Substitutions in an antibody Fv against an ArnR1-like winged helix-turn-helix protein

The surface covered by the binder was mostly loop, with a little helix and strand, and it placed hydrophobic side chains beside a run of acidic and basic ones. It belonged to an ArnR1-like winged helix-turn-helix domain-containing protein from Methanobrevibacter.

Target sequence: MDEKEMYEILGYIKISPYRTETLKAINNELKMPSEIAKEINISTSQVSAALSDLKKKNLVICVNEEVRKGRLYKCTDLGKEILKKI

Starting antibody Fv: VH: EVQLQQSGTVLARPGASVKMSCEASGYTFTEYWMHWLKKRPGQGLEWIGTIYPGFGKTSYNQRFKGKAKLTAVTSTSTAYMELSSLTNEDSAVYYCTRDTDLAYSPEPDVYWGQGTTLTVSS VL: DIQMTQTTSSLSASLGDRVTISCRASQDIDSYLTWYQQKPDGTVKLLIYYASKLKSGVPSRFSGSGSGTDYSLTISNLEQEDVANYFCQQDLLLPFTFGGGTKLEIK

Predicted complex (target, then binder):
Amino acid sequence: MDEKEMYEILGYIKISPYRTETLKAINNELKMPSEIAKEINISTSQVSAALSDLKKKNLVICVNEEVRKGRLYKCTDLGKEILKKI
Amino acid sequence: EVQLQQSGTVLARPGASVKMSCEASGYTFTEYWMHWLKKRPGQGLEWIGTIYPGFGKTSYNQRFKGKAKLTAVTSTSTAYMELSSLTNEDSAVYYCTRDTDLAYSPEPDVYWGQGTTLTVSS
Amino acid sequence: DIQMTQTTSSLSASLGDRVTISCRASQDIDSYLTWYQQKPDGTVKLLIYYASKLKSGVPSRFSGSGSGTDYSLTISNLEQEDVANYFCQQDLLLPFTFGGGTKLEIK
Repeated sequence: MDEKEMYEILGYIKISPYRTETLKAINNELKMPSEIAKEINISTSQVSAALSDLKKKNLVICVNEEVRKGRLYKCTDLGKEILKKI
Repeated sequence: EVQLQQSGTVLARPGASVKMSCEASGYTFTEYWMHWLKKRPGQGLEWIGTIYPGFGKTSYNQRFKGKAKLTAVTSTSTAYMELSSLTNEDSAVYYCTRDTDLAYSPEPDVYWGQGTTLTVSS
Repeated sequence: DIQMTQTTSSLSASLGDRVTISCRASQDIDSYLTWYQQKPDGTVKLLIYYASKLKSGVPSRFSGSGSGTDYSLTISNLEQEDVANYFCQQDLLLPFTFGGGTKLEIK
């Protein structure tokens, strides 16, 4: 990934506290939206929206897409790189 | 056909530990959350916690942290719950249930084990 | 935690009757409410999900209604097979919580 692309992703994350705090809350773990919501004190729907945004940028993945409730998310390698810079 | 077969009735003394099982068949054990419930007479069901066997990920009701421990053995498709430091308050019927609220399914379903009765007496 | 309350613990009615079982949540649960039937032999069936949606295969004499904090299960034209414990569950937030149940008997 080049430096320009990295800056664009950082800007995309930092403009949104929801995206930033959601990514930080996952860290190196495997978490559900409801766990993240409790940790950062926002609604599960707000977390789910942030997760969707992060997933579009390949910063997180869902490891069990087939379930409706209890979806588990973790950071990709790129997401971990972003975590170091925020 | 989805089946959850639970282990048999347990009689225990206060202070002991017990480990009960829930053997799953008829589906891919590692791809669904499995929940554990407690039922005491005259009280509503209590949600103890859940496990996603494919990753060993657990989530507990705060009231049962330190009391219950959920594990799974994927090679035998069996979930386990261990209850420690037993008291009379732990005397109940315990159920395992498979979560069925799936994104590709139009409606939820219910798969419950038959229940395991635990009696704690001095 | 969201408290679920069923104030009626037992109910006696005649064959053919219509009964209504109430369930109240301590806060708005946005219709994330499921009704279960537990037969005397211990088997459990899902009757109603999302407050009012009838599970396929469940007789149409069962219906659910309500919103916000107040929900109801209605059983019309009671049959002997309806002798069971009926309980509600909210599935909006963890921990999932359940009503205390209402035992239905036929006199």

All structures and effects on binding were computed, not measured, and may be mistaken. Binder residues are marked VH or VL and numbered sequentially along each chain, and residues with no chain label belong to the target.

In the starting model, VH Trp33, VH Tyr52 and VH Phe55 covered a patch formed by the target's Leu30, Met32, Val63, Asn64, Gly70 and Leu72. CDR-H3 ran along Glu66, Val67 and Arg68, while VL Asp91 paired with Lys69.

Round 1. VH E31Y lowered computed binding. The original glutamate in CDR-H1 sat near the like charge of Glu66, and the tyrosine variant could not be placed reliably on the target. Simply removing that acid was apparently not enough, and the starting Fv remained the working design.

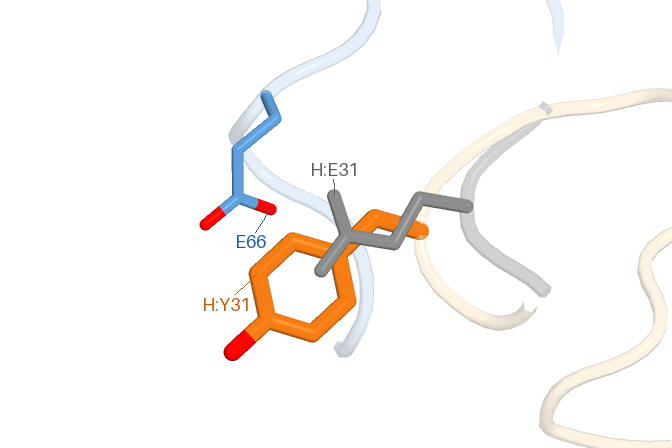
VH E31Y beside Glu66, with the old side chain in gray, the new one in orange and the target residue in blue. Each close-up shows one of several predicted models, with close polar atoms joined by dashes; the text goes by what most predictions agree on, which may be fewer bonds.

Round 2. VH E31K raised computed binding. The lysine only grazed Glu66 and Val67, and VH Ala103 stopped packing against Arg68. The gain therefore probably came from replacing repulsion with a loose attraction to Glu66, since charges can interact without close contact. The lysine entered the working design.

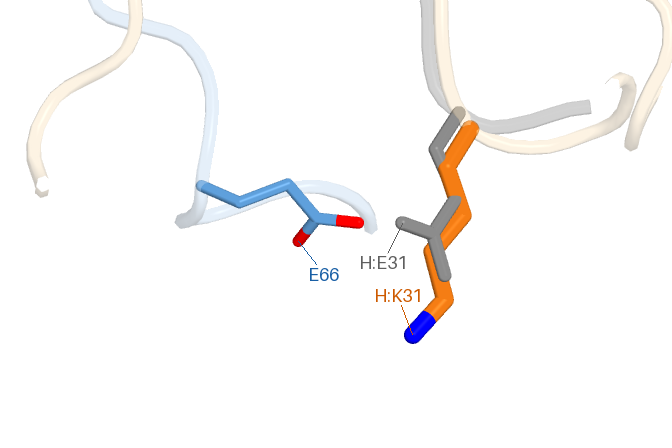
VH E31K near the target's Glu66.

Round 3. With VH L102T, computed binding stayed about level. This CDR-H3 position lost its packing against Val67 but kept its backbone hydrogen bond to Arg68, which suggested that the leucine side chain contributed little. The substitution was not kept.

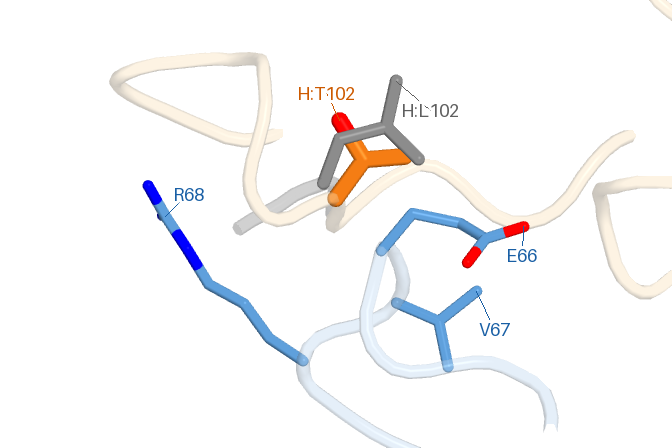
VH L102T alongside Glu66, Val67 and Arg68.

Round 4. VL Y32N left computed binding essentially unchanged. The CDR-L1 tyrosine had rested against Lys69, and asparagine hydrogen-bonded to it instead. One neutral contact seemed to be worth about as much as the other, and tyrosine stayed.

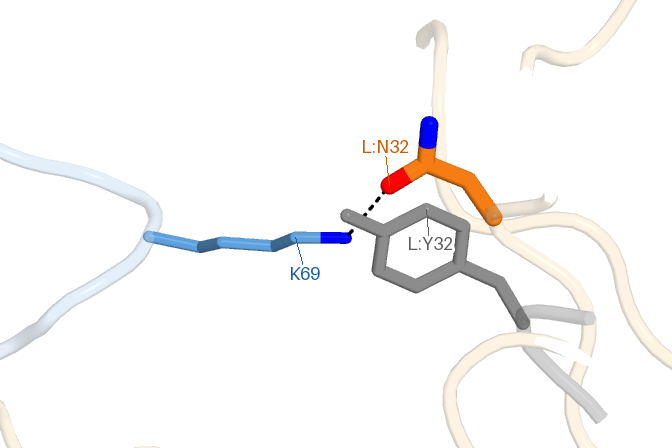
VL Y32N next to the target's Lys69.

Round 5. Computed binding went up with VH A103V and VL Y32E together. The valine retained alanine's backbone-to-backbone hydrogen bond with Glu66, and added packing on that residue and a backbone hydrogen bond to Arg68. VL Glu32 replaced the tyrosine's packing on Lys69 with a salt bridge. Either the closer fit or the charge pairing could have helped, and both substitutions were carried forward.

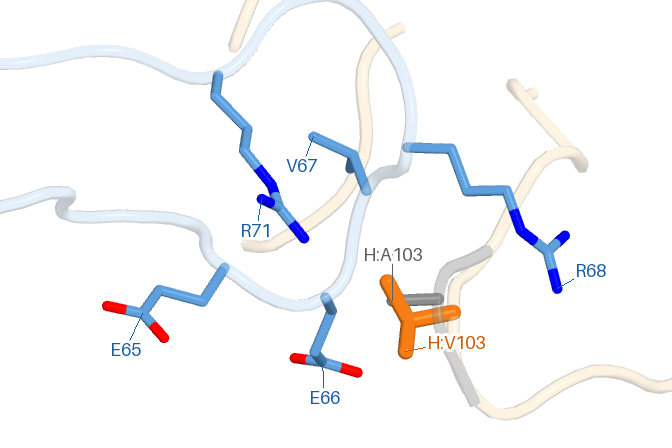
VH A103V with Glu65, Glu66, Val67, Arg68 and Arg71.

Round 6. VH L102T, repeated on the updated working design, again made little difference to computed binding. Leucine had packed against Glu66 and Val67 and bonded through its backbone to Arg68, whereas threonine only brushed them. VH Val103 also lost its backbone bond to Arg68. These contacts appeared dispensable, but with nothing gained, leucine was retained.

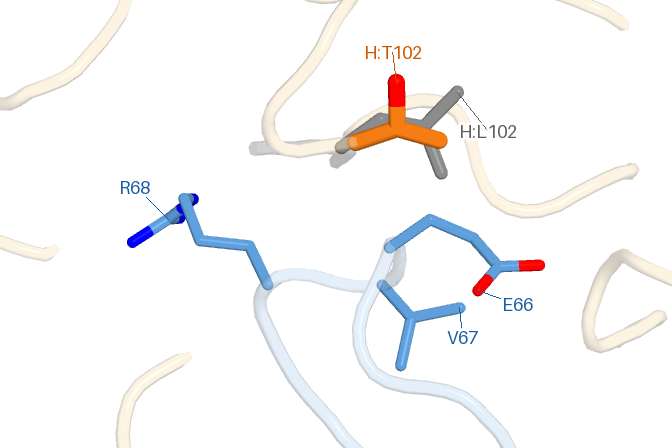
VH L102T shown with the target's Glu66, Val67 and Arg68.

Round 7. The combination of VH F55M, VH L102E and VL D91A brought computed binding down. Methionine reached Leu30 but lost the phenylalanine's contact with Val63. VH Glu102 kept the backbone bond to Arg68, gave up packing on Glu66 and Val67, and brought an acid toward an acidic stretch. VL Ala91 held Lys69 through its backbone but could not form the salt bridge. Any of these changes could have been costly, and the set was dropped.

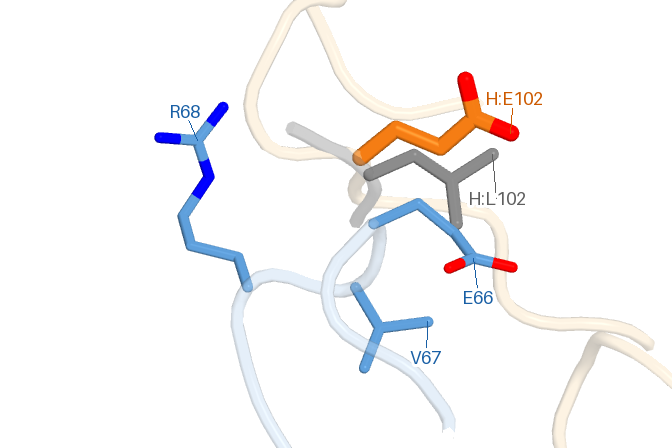
VH L102E beside Glu66, Val67 and Arg68.

Round 8. Computed binding fell with VH K31G. The lysine's light touch on Glu66 gave way to an equally faint one on Val67, and the backbone bond from VH Val103 to Arg68 disappeared. That bond had been lost without penalty in round 6, so the missing positive charge seemed the likelier cause. This fitted lysine outperforming glutamate, tyrosine and glycine here, and it stayed.

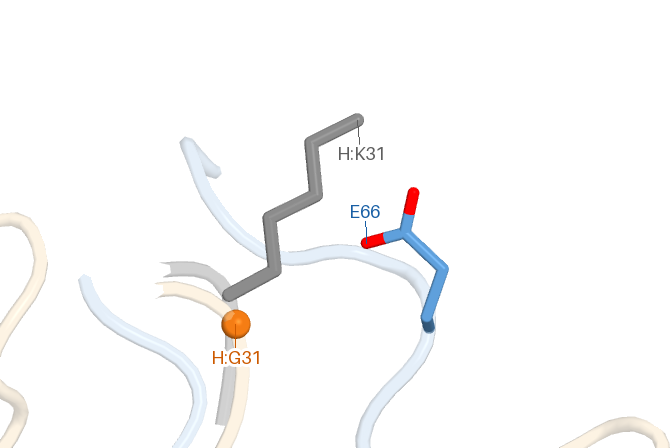
VH K31G near the target's Glu66.

Round 9. VH Y52E sent computed binding sharply down. The CDR-H2 tyrosine had lain against Asn64 and Leu72, and the glutamate variant had no dependable binding position. A carboxylate is costly to strip of water and was probably a poor replacement for a ring covering leucine. The working design kept its tyrosine.

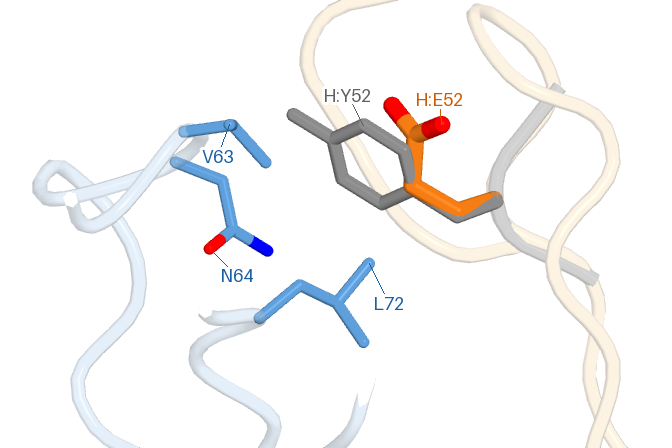
VH Y52E laid onto the earlier design's pose, with Val63, Asn64 and Leu72.

Round 10. VH W33T, VH S105E and VL Y50E together caused a large drop in computed binding. The tryptophan had covered Met32, Gly70 and Leu72 and hydrogen-bonded to the Gly70 backbone. VH Ser105 had made a backbone bond to Arg68, which VL Tyr50 just reached. The variant's placement was too uncertain for new contacts to be read. Loss of the tryptophan was a plausible cause, though it was not tested alone, and all three were discarded.

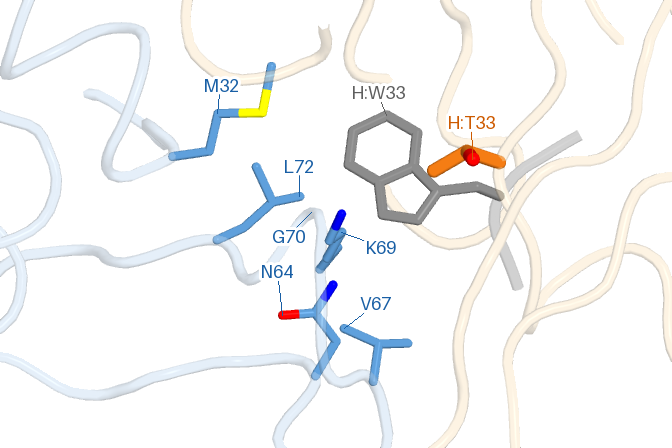
VH W33T among Met32, Asn64, Val67, Lys69, Gly70 and Leu72.

Round 11. Computed binding held roughly steady with VH V103I and VL D91M. Isoleucine preserved the backbone pairing and packing with Glu66, and leaned on Arg68 instead of hydrogen-bonding to it. Methionine kept the backbone bond to Lys69 without the salt bridge. Either that bridge was not essential or the new packing offset its loss. Neither substitution was adopted.

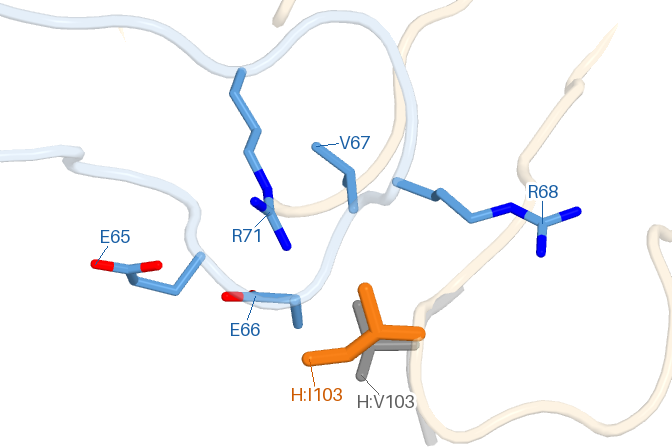
VH V103I with Glu65, Glu66, Val67, Arg68 and Arg71.

Round 12. Pairing VH Y52E with VH Y104E lowered computed binding steeply. VH Glu52 still touched Leu72 but no longer Asn64, and VH Glu104 made no lasting contact where tyrosine had packed on Glu66. The first substitution had been very damaging alone in round 9, so the cost of the second could not be judged. Both were set aside.

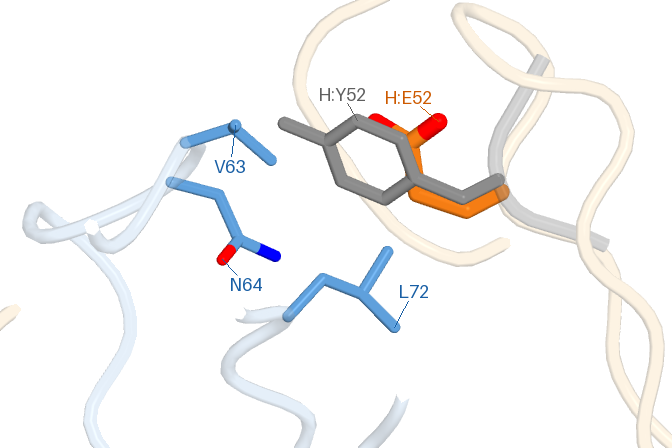
VH Y52E facing Val63, Asn64 and Leu72.

Round 13. With VH K57N and VL L92Y, computed binding went down. The CDR-H2 asparagine kept the hydrogen bond to the Leu30 backbone and the contact with Leu72, and added packing on Leu30, but the salt bridge to Glu35 was gone. VL Tyr92, like the leucine before it, only skimmed Lys69, and VH Val103 lost its backbone bond to Arg68. The broken salt bridge was the most likely explanation, although it was not isolated. The working design stood.

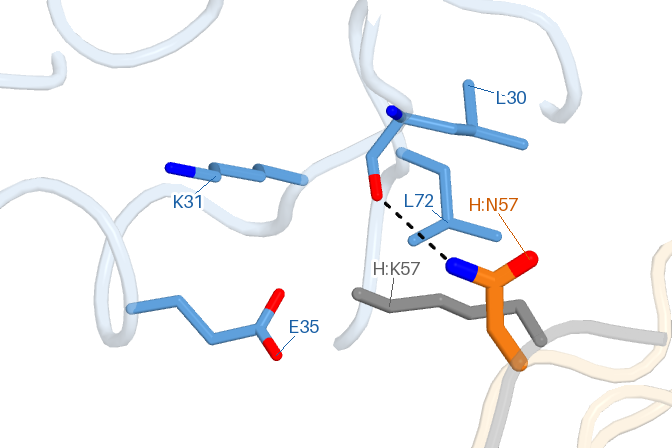
VH K57N with Leu30, Lys31, Glu35 and Leu72.

Round 14. Computed binding dropped heavily after VH Y52N and VH D101R. The substitutions removed the ring on Asn64 and Leu72, along with an aspartate that had held Arg68 by backbone pairing, packing and a salt bridge. No trustworthy arrangement emerged for the variant. An arginine facing Arg68 would be expected to repel it, but that effect could not be separated from the loss of the ring. Neither was kept.

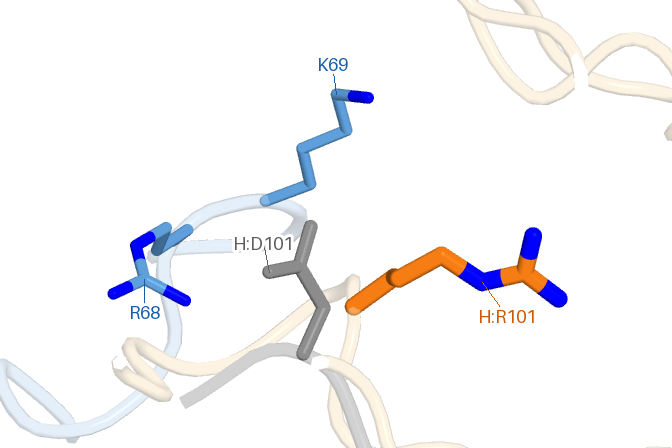
VH D101R laid onto the earlier design's pose, with Arg68 and Lys69.

Round 15. VH F55Y, VH T100S and VL F96Y moved computed binding up. VH Tyr55 packed on Leu30 and Val63 as phenylalanine had, VH position 100 still made no stable contact, and VL Tyr96 gained only a glancing touch on Lys69. The contacts did not explain the gain. All three joined the working design.

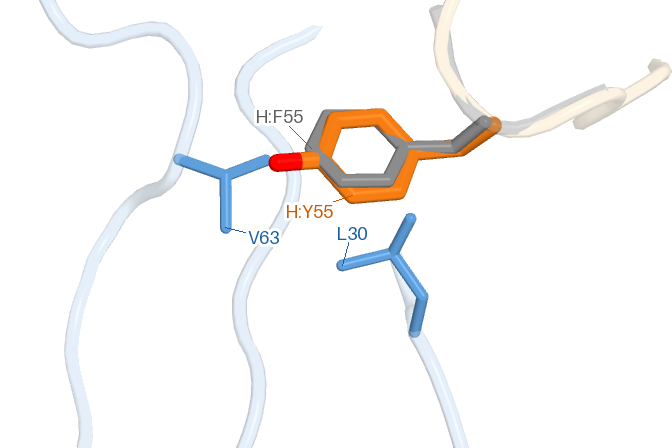
VH F55Y against Leu30 and Val63.

Round 16. VH P108M had no appreciable effect on computed binding. Neither proline nor methionine at this CDR-H3 position engaged the target steadily, and the backbone bond from VH Ser105 to Arg68 was lost at no evident cost. Proline remained.

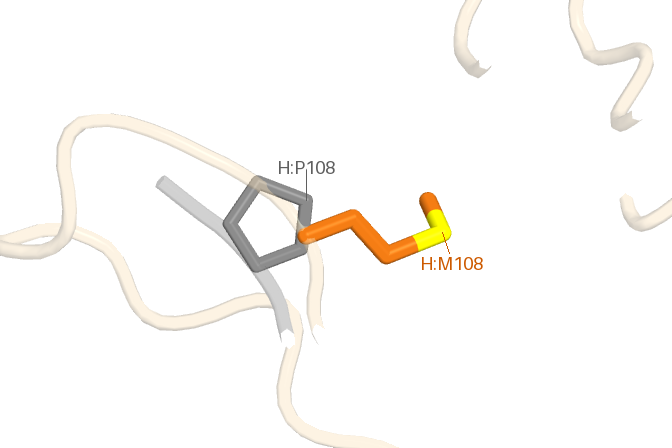
VH P108M, with no target residue close enough to be drawn.

Round 17. Computed binding was about the same with VH L102Q, VH V103E and VH Y104L. Glutamine reproduced the leucine's contacts. VH Glu103 kept its backbone bonds and its packing on Glu66, and traded packing on Arg68 for salt bridges to Arg68 and Arg71. VH Leu104 lost the tyrosine's contact with Glu66. Gains and losses may have cancelled, and the set was not carried forward.

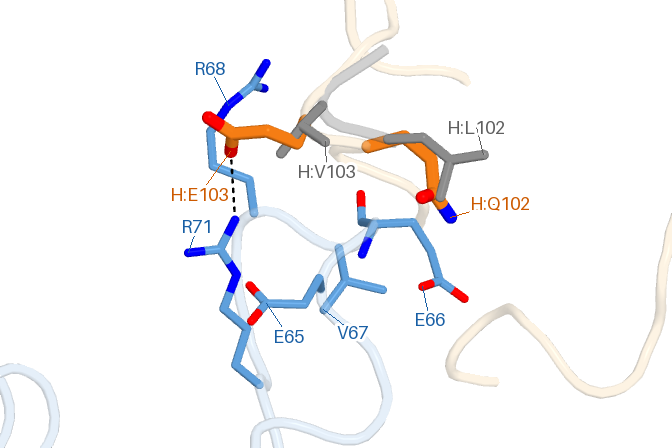
VH V103E and VH L102Q with Glu65, Glu66, Val67, Arg68 and Arg71.

Round 18. Computed binding rose with VH Y52W and VL L94M. Tryptophan covered Asn64 and Leu72 as tyrosine had and extended to Val67. In CDR-L3, methionine packed on Met32, where leucine had made no regular contact. VH Ser105 lost its backbone bond to Arg68. Broader nonpolar coverage was the probable benefit, with each substitution's share unknown, and both were kept.

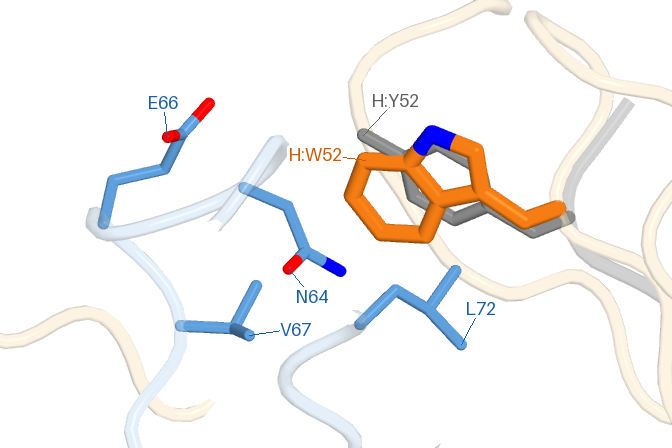
VH Y52W with Asn64, Glu66, Val67 and Leu72.

The working design after round 18 was the best overall, with computed binding far above the start and a confidently predicted interface. It carried E31K, Y52W, F55Y, T100S and A103V in VH, and Y32E, L94M and F96Y in VL.

Final sequence: VH: EVQLQQSGTVLARPGASVKMSCEASGYTFTKYWMHWLKKRPGQGLEWIGTIWPGYGKTSYNQRFKGKAKLTAVTSTSTAYMELSSLTNEDSAVYYCTRDSDLVYSPEPDVYWGQGTTLTVSS VL: DIQMTQTTSSLSASLGDRVTISCRASQDIDSELTWYQQKPDGTVKLLIYYASKLKSGVPSRFSGSGSGTDYSLTISNLEQEDVANYFCQQDLLMPYTFGGGTKLEIK

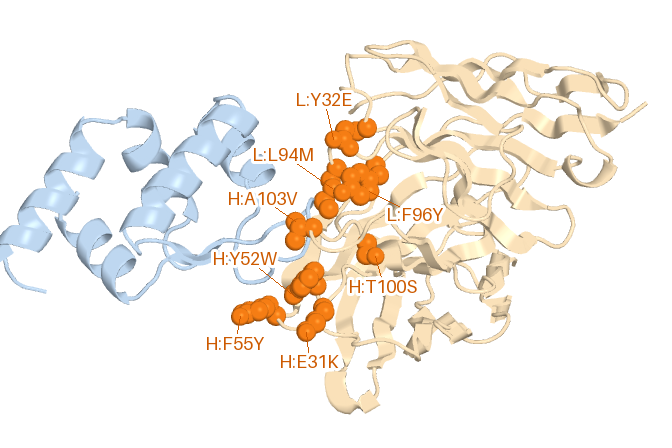
The whole final complex, with the target in pale blue, the binder in pale orange and side chains that differ from the start as orange spheres.

The predictions favored aromatic side chains over the target's hydrophobic patch: VH Trp33 on Met32, Gly70 and Leu72, a large ring at VH 52 on Asn64, Val67 and Leu72, and another at VH 55 on Leu30 and Val63. VL Met94 extended that cover at Met32. Around the patch they favored complementary charges, with VH Lys31 near Glu66, VH Lys57 on Glu35, VH Asp101 on Arg68, and acids at VL 32 and VL 91 on Lys69. Of these charges, only VH Lys31 was tested by single substitutions.

Along the target loop, the best design kept backbone pairing from VH 101 to Arg68 and from VH 103 to Glu66. Side chains mattered less at VH 102, which tolerated threonine, and at VH 103, which accepted isoleucine or glutamate within combinations. The predictions disfavored an acid at VH 52 and the loss of lysine at VH 31. They also went against combinations that removed the ring at VH 33 or VH 55, neutralized VH 57, or reversed the charge at VH 101.